Editing a nanobody against a Dyadobacter CN hydrolase domain-containing protein

The starting design is a 113-residue nanobody set against a CN hydrolase domain-containing protein from Dyadobacter. All structures and binding effects here are computed; none is measured in a laboratory.

Target sequence, possibly a single domain: MLVFIPNQPRQVYSKQYLHADEEPYFIPGRKPVLIRWKERTISFAICYEVFVPEHACNVIQNGADIYIASVAKSAKGVVRAYKRLAQIAGDFGITVLMANSVGYQDNFQSAGFSASWSKDGELAGQLGDEADKLLLFNL

Starting binder: DVQLVESGGGLVQPGGSLRLSCAASESIFKGKAMAWYRQGPGEQRELVAVITIDGTTSYADSVKGRFTISRDNAKNMVYLLMSNLRPEDTAVYYCNRPNSEPWGQGTQVTVSS

Co-folded model of the target and the binder:
């Protein structure tokens, strides 16, 4: 995951917790990435990592108050991700954002429905399956 | 009626142990992660340990291997077992949900010869 902040060098977050089918091809990242921005501390997760309890617990321990997940999920995968991300938001009292692709990729259809959750675990914003839309979110 | 009541602090020698307790109202505790924080003199409050409802834990590097966070979900209680205490552990200790207000009064831990 590439991270861009105005007037700062590009940063890279490498997935720390690989799915079993990824392990033959990739090396897990060893270092958490936390970004300070406007008095907020932003953490990142890639796909499967949202389901790893240790990942979420560790980013909170390191001071995160915003959790950004980047995923590529089908319609079924979005339902499961929504439940987990709402739980993370409510359990830890943090803002959660999910970015999901729209359109055909490799051999499956990404469903879209990028969304945000407030720190009480309630859905705060949601996109549909349309390409090139922005989710606006107040912190 | 939102309540966080920390207890179990005191004066202890270096290398000693203490067990802190936190009684939380059900509205704070139920279904939520819980944490211990500490604030030393003139310092900002820092997160020491986190525990989820299902028992997943994480610790600050400064206390790893010495402190143990635990919870009793039936009693709405959170605990911090502190072992091998050092002078730098001297602080007021607070419990809360992560990223939440308000705070309790805390419990003072003083580690001194």
């Amino acid at each position: 995951m590439l991270v861009f902040i105005p007037n700062q060098p590009r940063q890279v977050y490498s997935k720390q917790y690989l799915h079993a089918d990824e392990e033959p091809y990739f090396i897990p990242g060893r270092k958490p990435v936390l970004i300070r921005w406007k008095e907020r501390t932003i953490s990142f997760a890639i796909c499967y990592e949202v389901f790893v309890p240790e990942h979420a617990c560790n980013v909170i321990q390191n001071g995160a108050d915003i959790y950004i997940a980047s995923v590529a999920k089908s319609a079924k995968g979005v339902v499961r991700a929504y439940k987990r991300l709402a739980q993370i938001a409510g359990d830890f009292g943090i803002t959660v954002l999910m970015a999901n692709s729209v359109g055909y990729q490799d051999n499956f259809q990404s469903a879209g429905f990028s969304a945000s959750w407030s720190k009480d675990g309630e859905l705060a914003g949601q996109l549909g399956d349309e390409a090139d839309k922005l989710l606006l979110f107040n912190l | 009626d939102v309540q966080l009541v920390e207890s179990g602090g005191g004066l202890v020698q270096p290398g000693g142990s203490l067990r802190l307790s936190c009684a939380a109202s059900e509205s704070i505790f139920k279904g939520k992660a819980m944490a211990w924080y500490r604030q030393g003199p003139g310092e900002q409050r820092e997160l020491v340990a986190v525990i989820t409802i299902d028992g997943t834990t994480s610790y600050a590097d400064s206390v790893k291997g010495r402190f143990t966070i635990s919870r009793d979900n039936a009693k709405n209680m959170v605990y911090l077992l502190m072992s091998n205490l050092r002078p730098e552990d001297t602080a007021v200790y607070y419990c809360n949900r992560p990223n939440s207000e308000p705070w309790g009064q805390g419990t003072q831990v003083t580690v001194s010869s």

Numbering runs sequentially along each chain, without an antibody scheme. The binder's CDR2 residues V50, T56 and S58, with framework L47, lie along the target helix spanning P53 to Q61. On a second target helix, G90, D91 and F92 accept backbone hydrogen bonds from the binder's K32, A33 and N99 respectively. Binder A33, T52 and P98 also pack against target F92. Each variant is compared with the reference, the best design so far.

1. Q: Is N99V, in CDR3, predicted to be harmful or helpful? A: Harmful, apparently. N99 hydrogen-bonds to the backbone of target F92, which valine's side chain cannot do. Losing that bond may matter, but the variant cannot be placed reliably on the target.

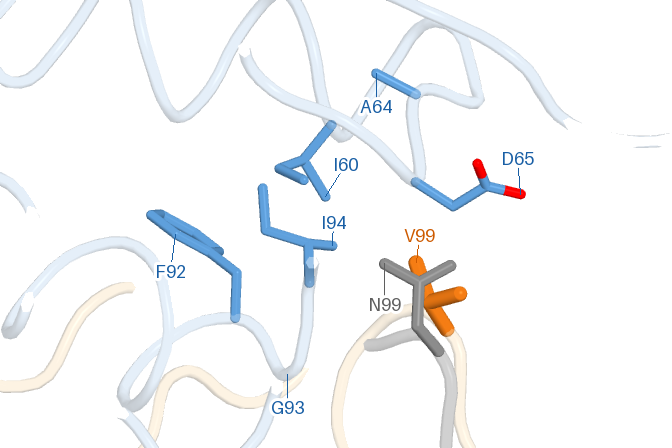
N99V near target A64, D65 and F92, with the old side chain gray, the new one orange and target residues blue. Only one of the repeated predictions is pictured each time, with dashes for its possible hydrogen bonds; a bond that most other predictions lack is treated as absent in the text.

2. Q: Up, down, or flat: predicted binding after P98T, in CDR3? A: Down. Proline rests against the target's hydrophobic I60 and F92. Threonine is more polar and leaves the backbone freer, either of which might hurt, though its own placement is uncertain.

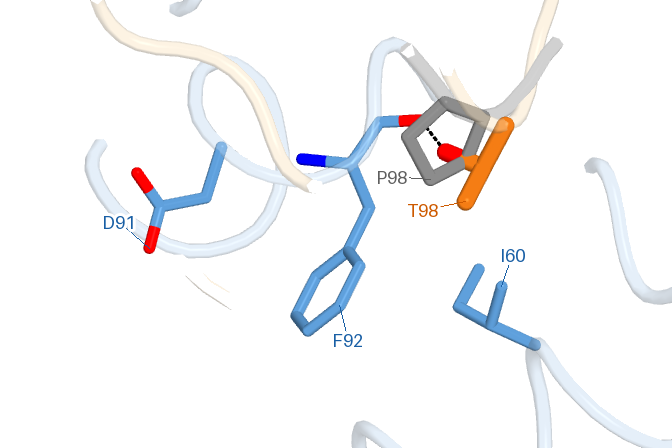
P98T with target I60, D91 and F92.

3. Q: If you tried P98L, what outcome for binding would you anticipate? A: A predicted decline, with no dependable model of the complex. Leucine is nonpolar, so hydrophobicity alone seems insufficient to replace proline against target I60 and F92.

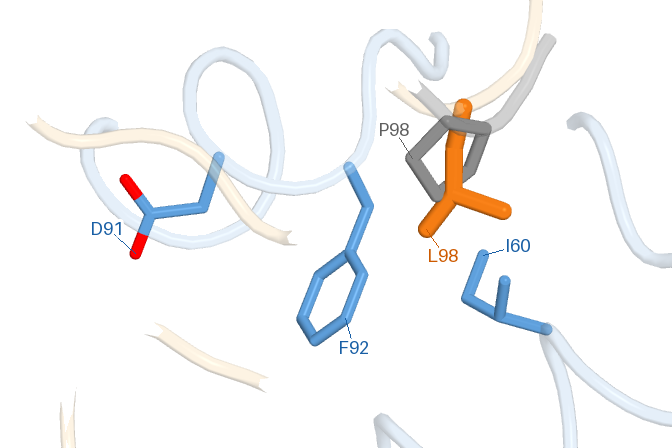
P98L beside target I60, D91 and F92.

4. Q: For the variant with G31T, T56I and N99L, one in each CDR, which way does predicted binding move? A: Downward. Originally G31 grazes target D91, T56 packs on target P53, E54 and C57, and N99 bonds to the target backbone. Leucine, like valine, lacks a bonding side chain, but without a trustworthy pose no single edit can be blamed.

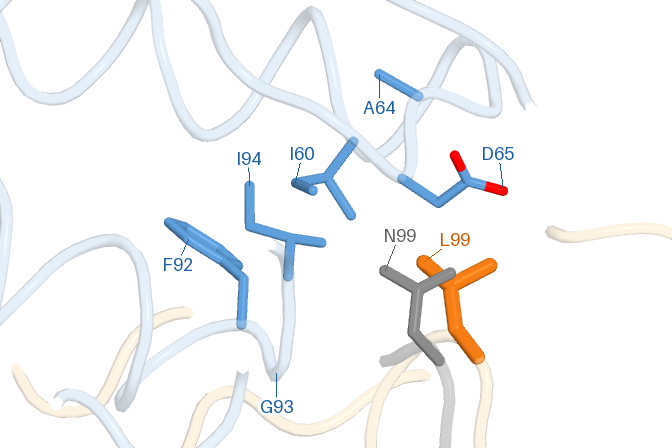
N99L with target I60, A64, D65 and F92.

5. Q: Are V50W, T52V and S58L, all in CDR2, harmful or helpful in the prediction? A: Harmful, apparently. V50 and S58 sit against target C57 and Q61, and T52 against target F92. The edits add bulk and remove the hydroxyl that bonds to target N58. Crowding is plausible, but the new arrangement is unresolved.

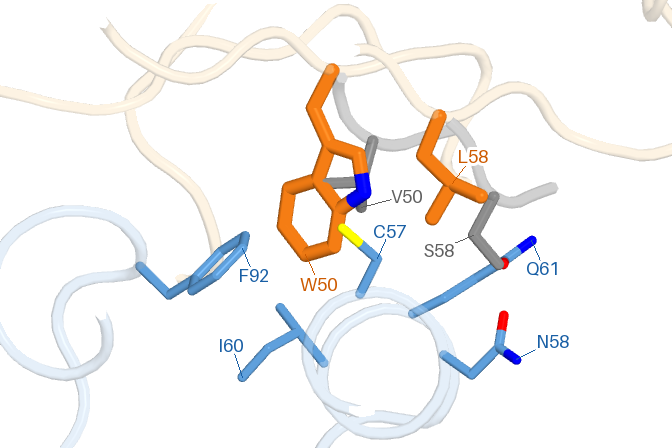
V50W and S58L near target C57, N58 and Q61.

6. Q: Up, down, or flat: computed binding after T52A? A: Up, by a large margin. Alanine still packs on target F92, and neighboring binder I53 now reaches target D91. A smaller side chain probably lets CDR2 settle more snugly against the helix. T52A enters the reference.

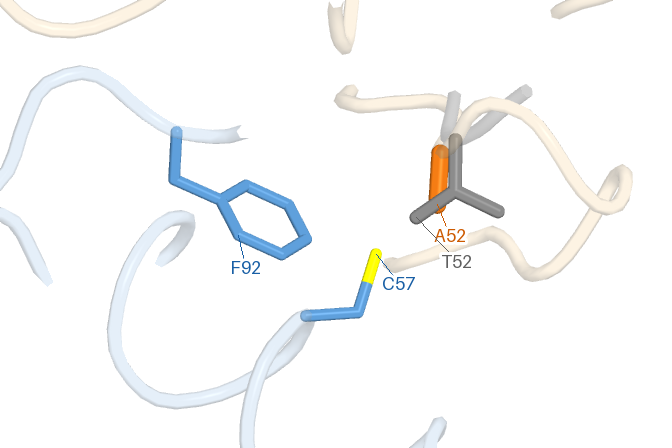
T52A with target C57 and F92.

7. Q: If you tried P98K, what would you anticipate for binding? A: A steep predicted decline. Proline's contact with target I60 and F92 gives way to an uncertain pose. A flexible, charged side chain probably suits this hydrophobic patch poorly.

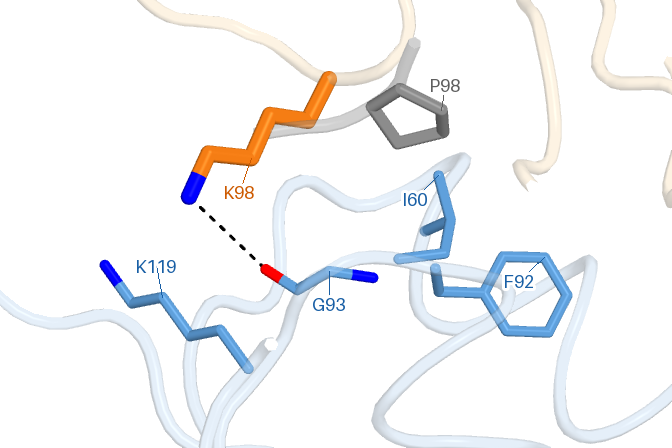
P98K with target I60, F92, G93 and K119.

8. Q: For the I53S variant, in CDR2, what is the direction of any predicted change? A: Upward: binding improves. Isoleucine only packs on target D91, whereas serine hydrogen-bonds to it, a more natural pairing for an acidic residue. Binder A33 also gains packing and a further backbone hydrogen bond with that aspartate. I53S is carried forward.

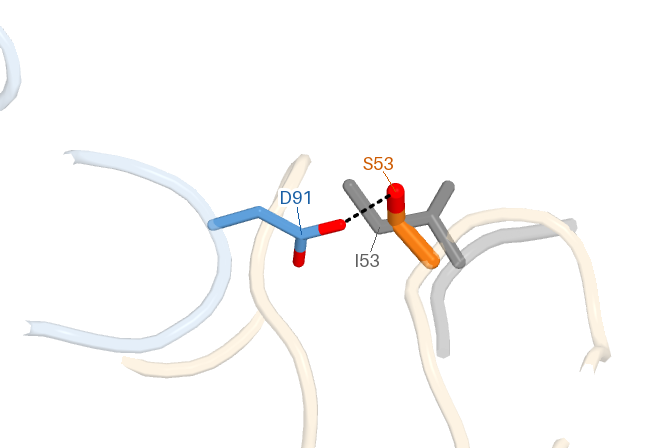
I53S beside target D91.

9. Q: Are K32L (CDR1), Y59G (CDR2) and N99K together predicted to harm or help? A: They help, apparently. In the reference, N99 bonds to the backbone of target A64 and F92 and packs on target D65. Lysine instead bonds to the backbone of target G63 and A64 and forms a salt bridge with D65. Binder G59 makes a backbone hydrogen bond to target Q61, which tyrosine only brushed. L32 gives up lysine's bond to target G90, but binder R97 now bonds to the backbone of target G90 and D91. Binder S53 adds a backbone bond to that aspartate, while P98 loosens from target I60. The credit cannot be divided, and all three edits join the reference.

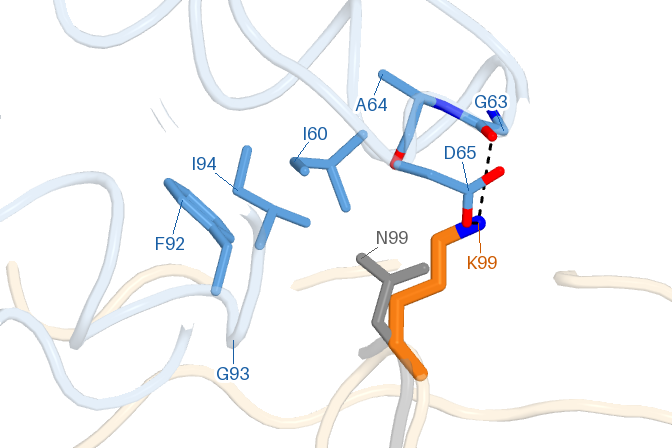
N99K with target G63, A64, D65 and F92.

10. Q: Up, down, or flat: predicted binding after S53T? A: Down. Threonine keeps a hydroxyl, yet loses serine's hydrogen bonds and scarcely reaches target D91. Its extra methyl may spoil the geometry. New packing by binder V50 on target C57 and binder P98 on target I60 evidently does not compensate.

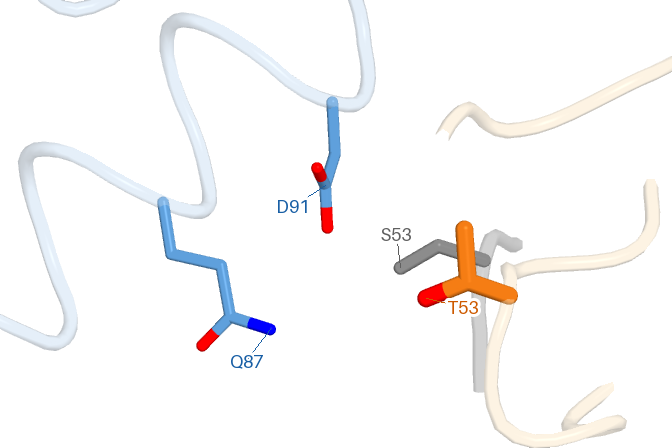
S53T with target Q87 and D91.

11. Q: If you tried L32A, G59A and P98L together, what would you anticipate? A: A predicted decline. L98 packs on target I60 and F92, which proline now only skims, and position 32 stays marginal. However, A59 loses the bond to target Q61, binder R97 loses those to target G90 and D91, and binder K99 releases target G63. The lost hydrogen bonds may outweigh the packing.

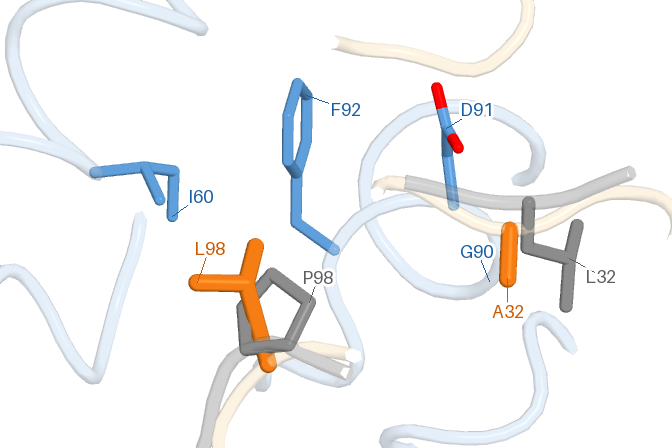
P98L and L32A near target I60, G90, D91 and F92.

12. Q: For the variant with S53P, T57I and G59V, all in CDR2, which way does computed binding go? A: Downward. Proline has neither a hydroxyl nor a backbone NH to donate, so it merely packs on target D91. V59 drops the bond to target Q61, and I57, like threonine, hardly meets target C57. Binder A33 and R97 also lose hydrogen bonds, which extra packing by binder V50 and P98 does not appear to offset.

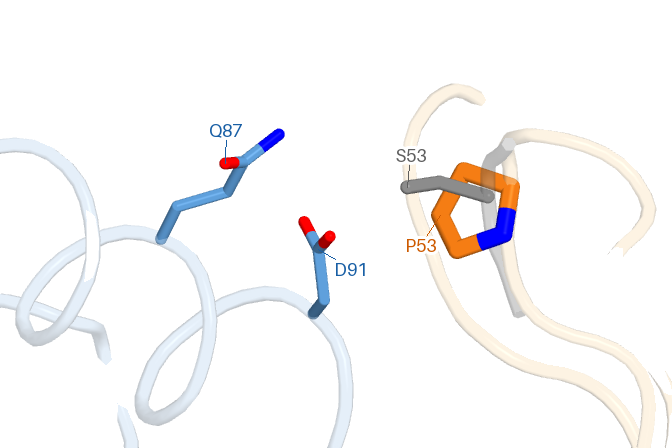
S53P with target Q87 and D91.

13. Q: Is A52F predicted to be harmful or helpful? A: Very harmful, apparently. Alanine touches only target F92, while phenylalanine also reaches target P53, A56 and I60, but the binder shifts. It loses the backbone pairing of its A33 with target D91 and the bond from its L47 to target Q61. Binder D61 also approaches the like-charged target E54. The ring seems too large for the original fit.

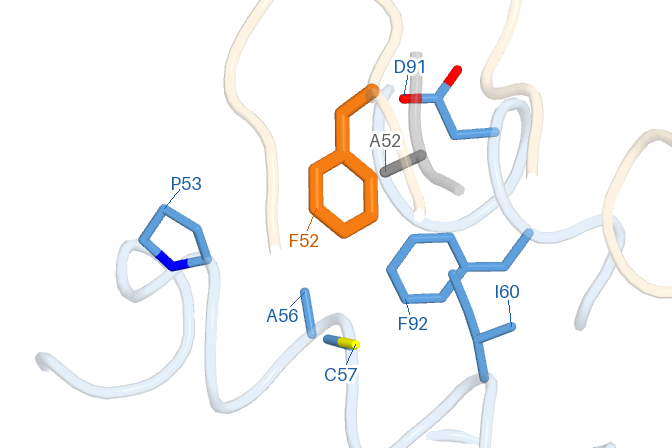
A52F among target P53, A56, I60 and F92.

14. Q: Up, down, or flat: modelled binding after P98Y? A: Flat. Where proline makes glancing contact, tyrosine packs on target I60, G63, A64 and I94 and hydrogen-bonds to the backbone of the first three. Binder R97 loses its bond to target G90, but the contacts do not fully explain why nothing is gained. The reference keeps P98.

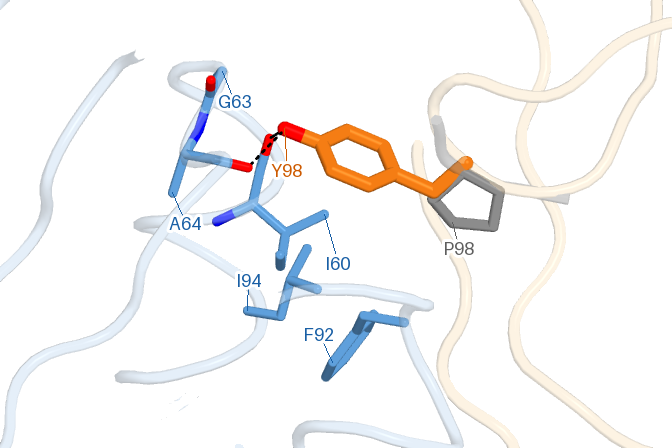
P98Y with target I60, G63, A64 and I94.

15. Q: If you tried A33G (CDR1), D54F (CDR2) and K99W, what would you anticipate? A: A predicted decline. Glycine retains the backbone bonds to target D91 but loses alanine's packing on target D91 and F92. F54 packs on target Q87, whereas aspartate was barely in contact. W99 covers the target's G63 to D65 loop and still bonds to A64, but cannot form the salt bridge. Either loss could contribute.

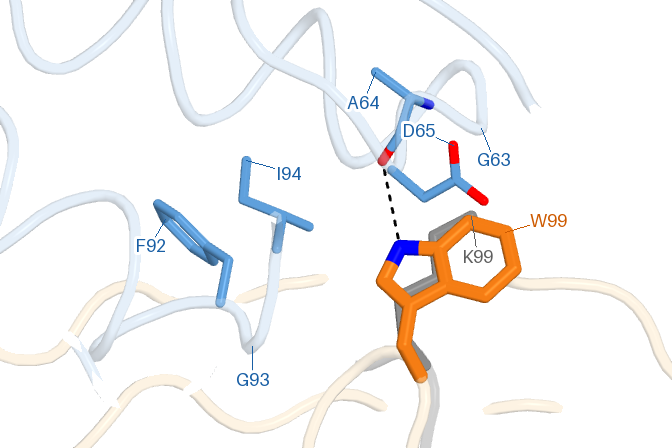
K99W beside target G63, A64 and D65.

16. Q: For the A52R variant, what is the direction of any predicted change? A: Sharply downward, and no reliable pose emerges. Arginine puts a long, charged side chain where alanine nestles against target F92. As with phenylalanine, lack of room is a likely cause.

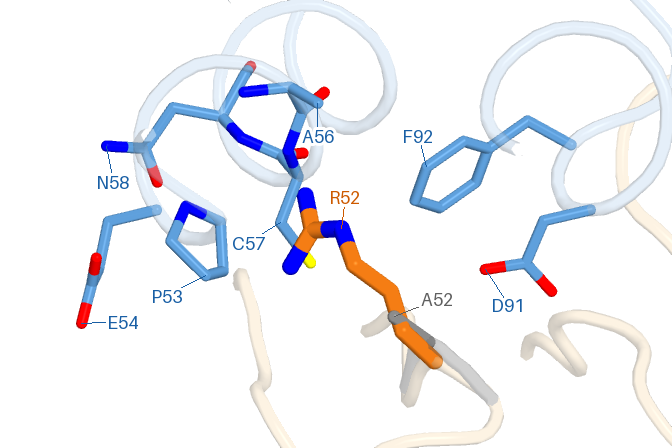
A52R, laid onto the earlier design's pose, with target P53, E54, C57 and F92.

17. Q: Are A33G, A52P and K99N together harmful or helpful in the prediction? A: Very harmful, apparently. P52 still packs on target F92, but G33 loses its packing and its backbone-to-backbone bond with target D91. N99 bonds to the backbone of target F92 and G93, abandoning lysine's loop contacts and salt bridge. Binder L47 and V50 also lose their bonds to target Q61. The damage spans the interface and cannot be assigned to one edit.

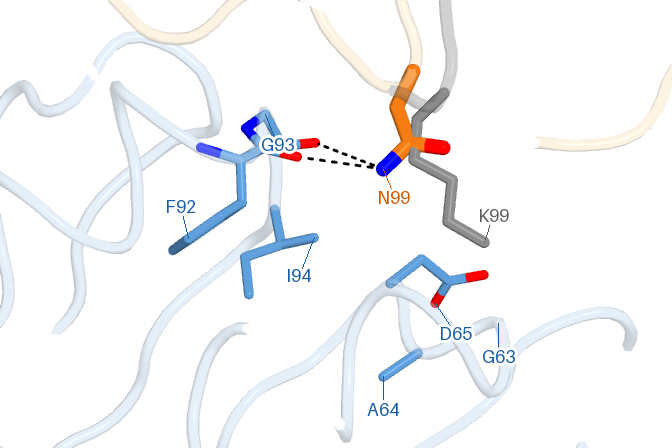
K99N with target G63, A64, D65, F92 and G93.

18. Q: Up, down, or flat: predicted binding after L32M, S53Y and S58N? A: Far down. M32 is as peripheral as leucine, and Y53 loses serine's bonds to target D91. Binder N58 keeps the packing on the helix but loses the hydrogen bond to target N58. Binder R97 also lets go of target G90 and D91. These losses probably outweigh a new bond from binder V48 to target Q61.

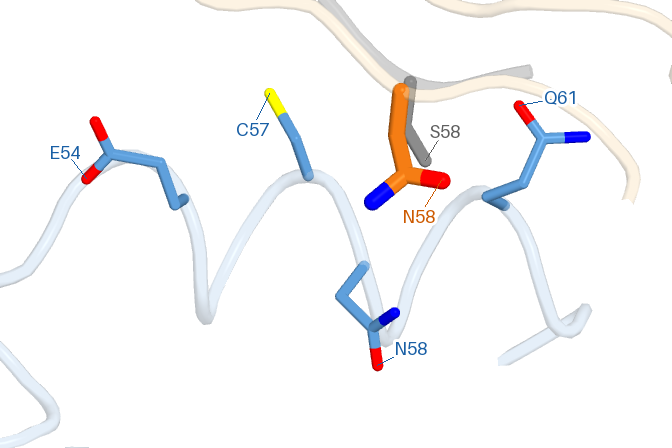
Binder S58N with target E54, C57, N58 and Q61.

The best design is variant 9, carrying K32L, T52A, I53S, Y59G and N99K. It is predicted to bind far better than the start, with moderate confidence in the modelled interface.

Final binder: DVQLVESGGGLVQPGGSLRLSCAASESIFKGLAMAWYRQGPGEQRELVAVIASDGTTSGADSVKGRFTISRDNAKNMVYLLMSNLRPEDTAVYYCNRPKSEPWGQGTQVTVSS

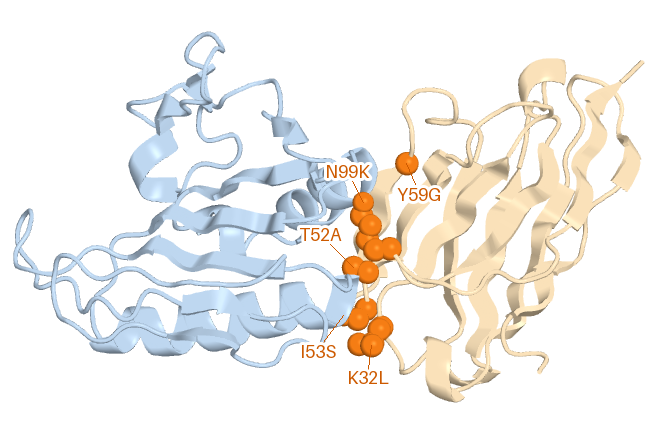
The whole final complex, with the target pale blue, the binder pale orange and side chains that differ from the start as orange spheres.

The predictions favor small side chains against this target's helices. The clearest cases are alanine at binder position 52, against target F92, and serine at 53, hydrogen-bonding to target D91. Binder A33 and R97 support the same helix. Along the other helix, binder L47, V50 and G59 make backbone bonds to target Q61, T56 supplies packing, and S58 bonds to target N58. Lysine at binder position 99 complements target D65 and its loop, although neither it nor G59 is tested alone. At binder position 98, proline serves, and tyrosine is tolerated.

The predictions argue against large side chains at binder position 52, isoleucine or even threonine at 53, threonine, leucine or lysine at 98, and valine at 99. They also disfavor extra packing that comes at the cost of hydrogen bonds to target Q61 and D91.